The target was a DUF2007 domain-containing protein from the Parcubacteria group.

Target sequence: MSENNKDLVFLKNFATYNEAELEQDLLEKYCIKSVIQKGDIASIVDFVGHIGEANLLVTQKDYQKAKEILEIK

Starting nanobody, numbered sequentially along the chain: QVQLQESGGGLVQAGGSLRLSCTASGRTFSRLSMGWFRQAPGKEREFVATVDSLGIVTDYADSVKGRFTISRDNAKNTVYLQMNSLKPEDTAVYYCAADRSFGTRSPEEYDYWGQGTQVTVSS

Co-folded model of the target and the binder:
């Protein structure tokens, strides 16, 4: 688990950048800020095995609420 | 549709300090990762520093680590590069760059660029 609530953590991988942006827009409506990372395996937040074009990241603080908003199990 | 303008460059003695500023036009600054790159005459553009859109993750080229600090002020749509302990080899045109995704060390990953500001460090 992250030692800092402000650390960026992986939330979800999307096939396309546009799909990630739509979910970023949704999170923003709930006042959750997010970052989109291009979805190759050489990333600053390492999520080996994710093959979609874009990763959506949030802070550790917002992670659980963001999962609920996007309905991630 | 993002325009970037650098300022703060100039001539400084070795060991001195400068602070560069880059101001972005538009309402999307808070979603942009920001970076600084530099280019000396006859050389390829090289990575200096980057900061993510939330200001959480920073990265620096080894040649500047410990001497340069990148920071951002989203309320002012501005990114800064504090340059301390300057050396003649830091002489270059410094470019501000931005991208709507997480920034990398690769200049080709950045969609928006400023026109550059000259930094000259005399020995």

All structures and binding effects described here were computed, and none has been tested experimentally.

In step 1, D52Q reduced predicted binding. The nanobody's Asp52, in CDR2, had only grazed target Leu8 and Val35. With the longer, neutral glutamine, the complex could not be modeled reliably, and such faint original contacts did not explain the loss.

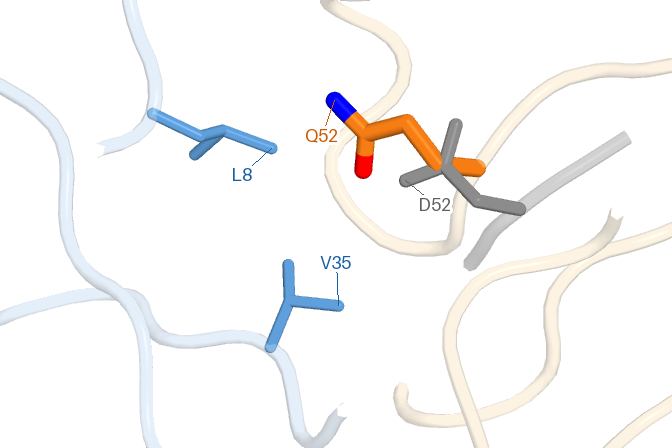
D52Q near target Leu8 and Val35, with the old side chain gray, the new one orange and target residues blue. Throughout, dashed lines are the polar contacts of just the one model drawn; the text counts only contacts that most of the models share.

Step 2, I56L+D99N+R100G, was predicted to bind worse than the parent and gave no dependable pose. Nanobody Ile56 had rested on target Leu8, and Asp99 had brushed target Lys38. In CDR3, Arg100 had lain against target Tyr17 and formed a salt bridge with Glu21. Glycine can supply neither side-chain interaction, though any of the mutations could have been responsible.

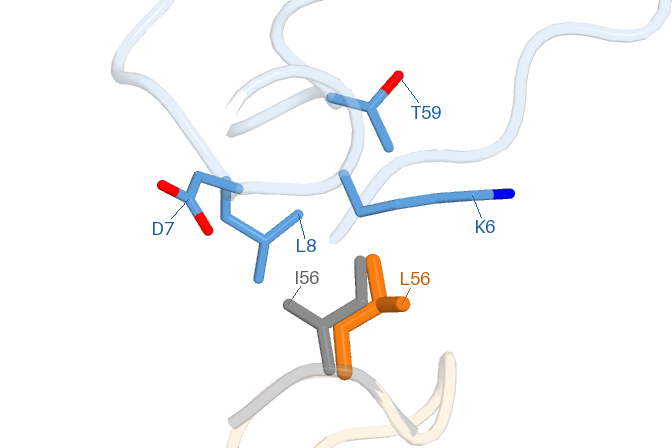
I56L with target Lys6, Asp7, Leu8 and Thr59.

Step 3, S53G, improved predicted binding and became the parent. Serine had lightly touched target Ser34 and Val35, whereas glycine made no lasting contact, so the benefit was probably indirect, perhaps through CDR2 flexibility. Nanobody Asp52 settled against target Val35. Arg100 traded its backbone hydrogen bond to target Tyr17 for a hydrogen bond to Asn18 and closer contact with Glu21, while Phe102 lost its packing against target Val35 and Gln37.

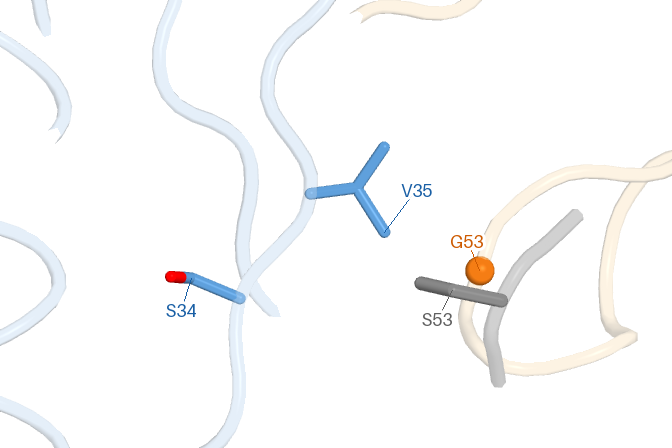
S53G beside target Ser34 and Val35.

For I56L+S101D+F102L in step 4, the predicted effect was strongly negative, and the binding mode became uncertain. In the parent, Ile56 met target Lys6 and Leu8, Ser101 met target Tyr17 and Ile36, and Phe102 formed backbone hydrogen bonds with target Ile36 and Lys38. Aspartate may have been costly beside largely nonpolar groups, but its effect was not isolated.

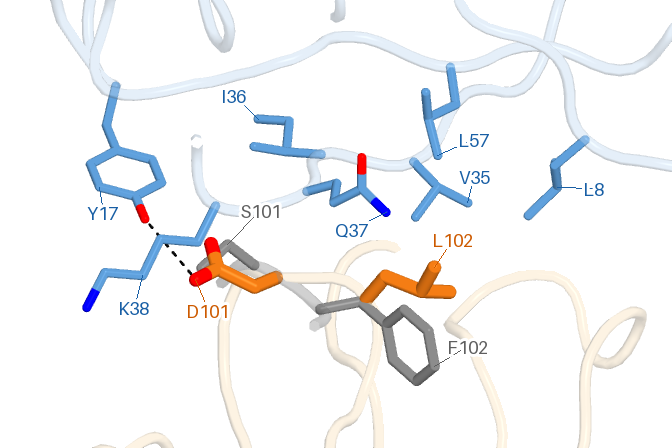
S101D and F102L with target Tyr17 and the Val35 to Lys38 strand.

Step 5, I56V+V57S, was far inferior by the score. It shortened the nanobody side chain lying against target Lys6 and Leu8 and made its neighbor, which skimmed Leu8, polar. Reduced nonpolar coverage of Leu8 was a possible cause, but no reliable pose emerged to check this.

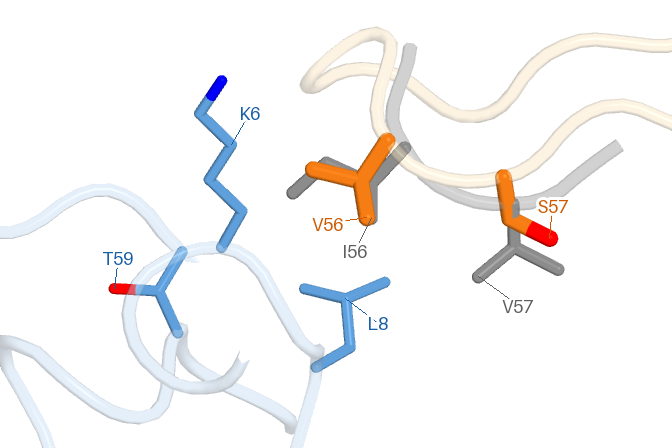
I56V and V57S near target Lys6, Leu8 and Thr59.

In step 6, I56L+V57I+T104S was predicted to bind much worse, again without a trustworthy structure. Both CDR2 positions near target Leu8 stayed hydrophobic, while Thr104, which had leaned on target Lys38, lost a methyl group. Keeping the side chains chemically similar was not enough.

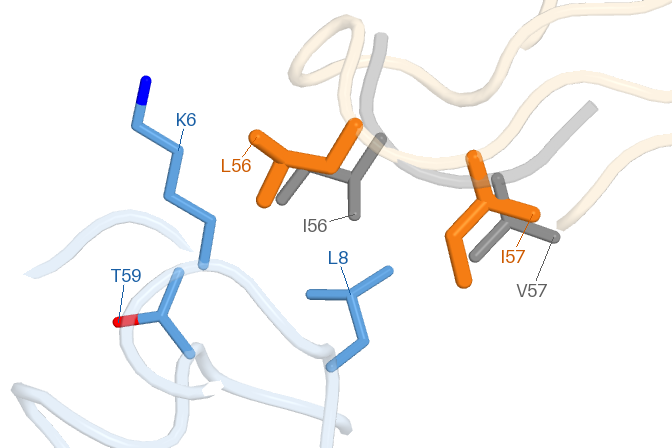
I56L and V57I near target Lys6, Leu8 and Thr59.

Step 7 tested I56V alone, and predicted binding was sharply reduced. Removing a single methylene from the side chain contacting target Lys6 and Leu8 left the pose unresolved. This parent apparently depended on a close fit there, and the mutation could by itself account for step 5.

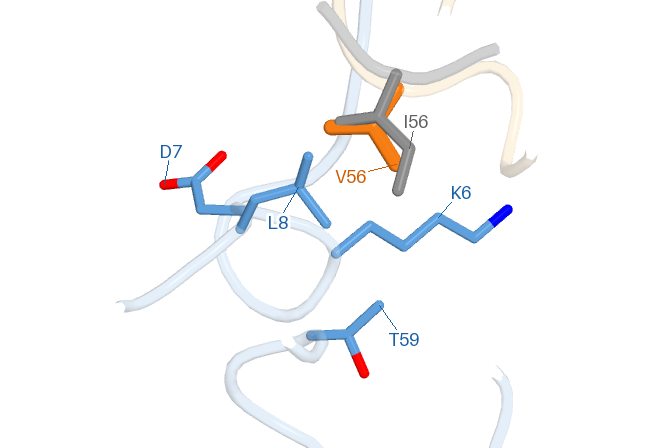
I56V with target Lys6, Asp7, Leu8 and Thr59.

The predicted effect of S101L+F102L in step 8 was negative. Leu101 reached only the target residues that serine had, Tyr17 and Ile36. Leu102 touched target Val35 and Gln37 and kept the backbone hydrogen bond to Ile36, but not the one to Lys38. Nanobody Asp52 and Arg100 also lost contacts. Weaker backbone pairing with the target strand may have outweighed the new packing.

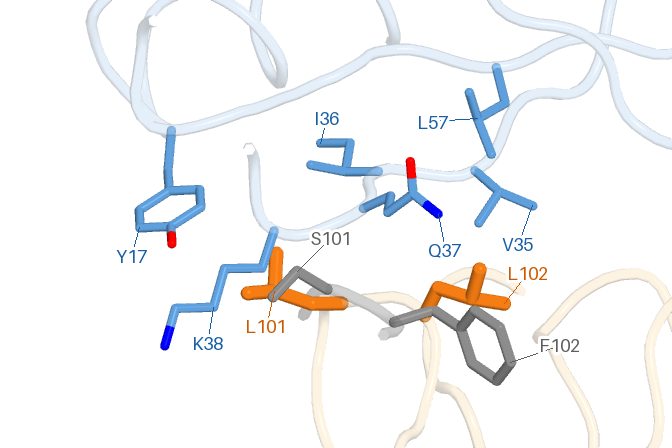
S101L and F102L with target Tyr17 and the Val35 to Lys38 strand.

Step 9, L54S+E109D, was inferior by the score. Ser54 kept leucine's contact with target Lys33 and hydrogen-bonded to the Ser34 backbone, but gave up Val35. Asp109 still met target Lys38. The pose shifted: nanobody Ile56 moved from target Leu8 to Lys33 and Val35, and Arg31 lost its salt bridge to target Glu28. A new hydrogen bond seemed poor compensation for these losses.

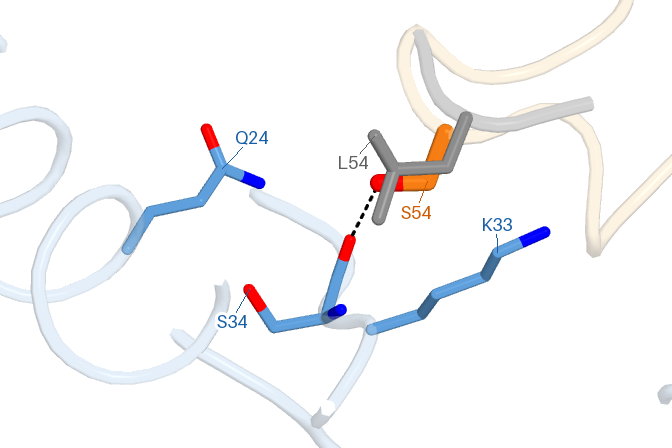
L54S near target Gln24, Lys33 and Ser34, with the old binder laid onto the new pose.

With R31I+S101T in step 10, predicted binding was greatly reduced and the nanobody could not be placed with confidence. Arg31, in CDR1, had lain against Gln24 and formed salt bridges with Asp25 and Glu28 on a target helix. Isoleucine cannot pair with those acids, a likely cause, although threonine near target Tyr17 and Ile36 may have contributed.

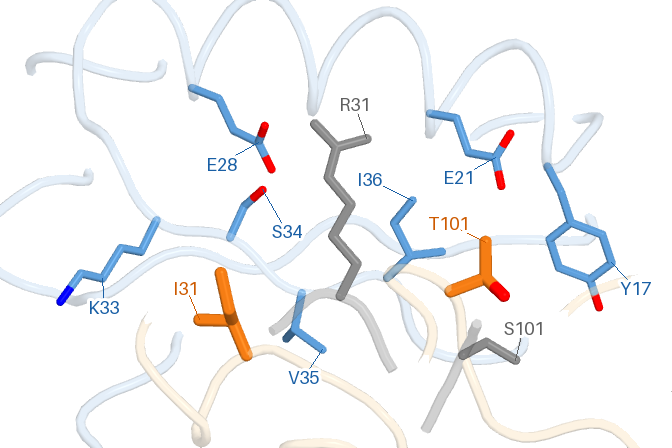
R31I and S101T with target residues including Tyr17, Glu21, Glu28 and Ile36.

Step 11, S101I+E109W, left predicted binding essentially unchanged. Ile101 added target Lys38 to serine's contacts, and Trp109 kept Lys38 while reaching Tyr17. Nanobody Arg100, however, lost its contacts with target Tyr17 and Asn18, so gains and losses may have canceled. The mutations were not kept.

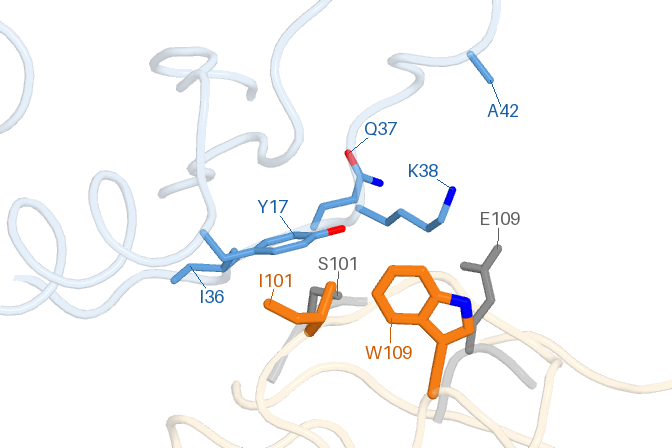
S101I and E109W with target Tyr17, Ile36, Gln37, Lys38 and Ala42.

In step 12, R27K+S101Y was about level by the score, and the parent stayed. Neither residue at nanobody position 27 engaged the target steadily. Tyr101 extended to target Gln37, Lys38 and Ala54 and hydrogen-bonded to Glu53. Nanobody Arg31 gained a salt bridge to target Glu21, while Arg100 lost its own. The site had room for a large ring, but more contact brought no net predicted gain.

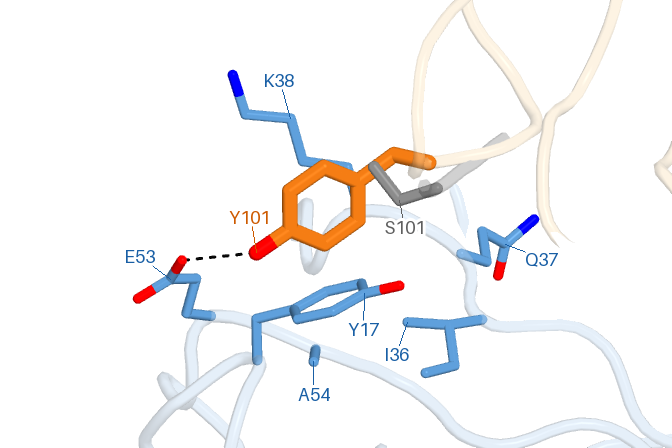
S101Y with target Tyr17, Ile36, Gln37, Lys38, Glu53 and Ala54.

Step 13, L54I alone, was predicted to bind worse. Isoleucine retained leucine's contacts with target Lys33 and Val35 and added Ser34, so the contacts offered no explanation.

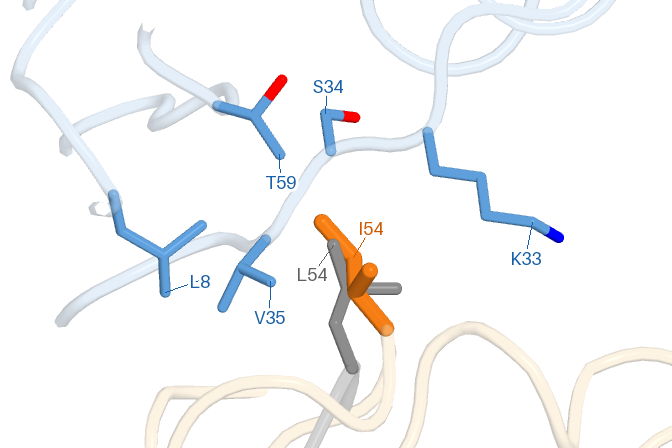
L54I with target Leu8, Lys33, Ser34, Val35 and Thr59.

Step 14, L54I+I56V+S101M, was superior by the score and became the parent. Ile54 again spanned target Lys33 to Val35, and Val56 met target Lys6, Asp7 and Leu8. Met101 covered target Tyr17, Ile36, Gln37 and Lys38, a surface plausibly suited to its long, flexible, nonpolar side chain. Arg31 took over the salt bridge to target Glu21 from Arg100.

Both CDR2 mutations had been unfavorable alone. Methionine may have offset them, or they may have fitted better together, but S101M was never tested separately.

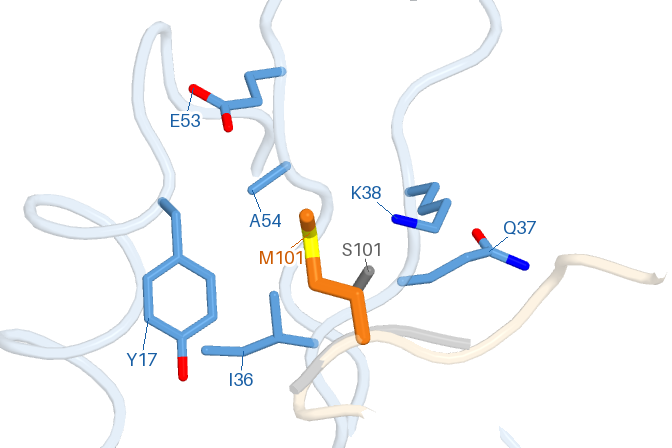
S101M with target Tyr17, Ile36, Gln37, Lys38, Glu53 and Ala54.

In step 15, D52P+F102L had a strongly negative predicted effect and yielded no convincing pose. Asp52 had been resting against target Leu8 and Val35, and proline may have distorted CDR2. Phe102 had supplied the backbone hydrogen bonds to target Ile36 and Lys38. Every design containing F102L fared worse, though each carried other mutations.

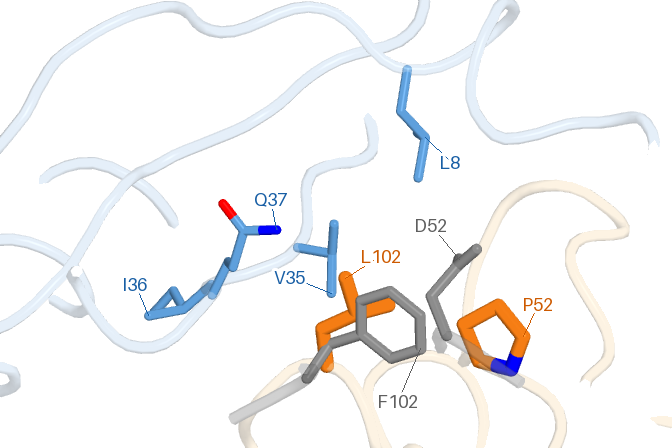
D52P and F102L with target Leu8, Val35, Ile36 and Gln37.

Step 16, G53S+V57S, improved predicted binding and was carried forward. The restored Ser53 grazed target Ser34 and Val35, and Ser57 touched target Leu8 more lightly than valine had. Nanobody Arg31 gained a hydrogen bond to target Gln24, while Ile54 lost target Ser34 and Val56 lost target Lys6. These small changes did not clearly explain the gain. Compared with steps 3 and 5, the result suggested that CDR2 preferences depended on the surrounding sequence.

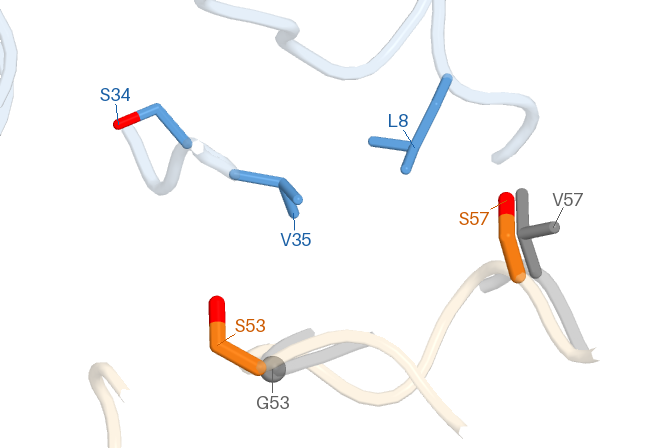
G53S and V57S with target Leu8, Ser34 and Val35.

This design, L54I+I56V+V57S+S101M relative to the starting nanobody, was the best overall. It was predicted to bind far better than the start, with moderate confidence in the modeled interface.

Final sequence: QVQLQESGGGLVQAGGSLRLSCTASGRTFSRLSMGWFRQAPGKEREFVATVDSIGVSTDYADSVKGRFTISRDNAKNTVYLQMNSLKPEDTAVYYCAADRMFGTRSPEEYDYWGQGTQVTVSS

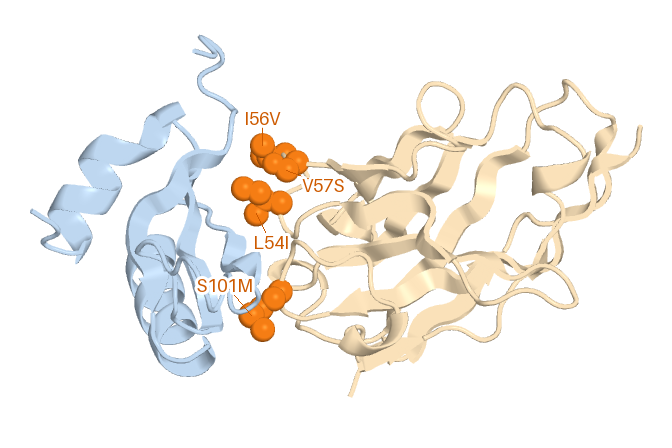
The final complex, with the target pale blue, the nanobody pale orange and side chains that differ from the start as orange spheres.

For this target, the predictions favored an arginine at nanobody position 31, facing the target's acidic Glu21, Asp25 and Glu28 and hydrogen-bonding to Gln24. In CDR3, they favored keeping Phe102, whose backbone paired with target Ile36 and Lys38, flanked by Arg100 against target Tyr17 and Glu109 in a salt bridge with target Lys38. Position 101 accepted large side chains, with methionine across target Tyr17, Ile36 to Lys38 and Ala54 in the best design, but bulk alone was insufficient. In CDR2, they favored Asp52 beside target Val35 and aliphatic residues at 54 and 56, covering target Lys33, Val35 and Leu8.

The predictions argued against glutamine at 52 and, less firmly because the mutations came in combinations, against proline at 52, serine at 54, leucine at 56 or 102, aspartate or threonine at 101, and loss of either interface arginine. Even conservative CDR2 mutations were best judged together, since some that were unfavorable alone belonged to the design with the strongest predicted binding.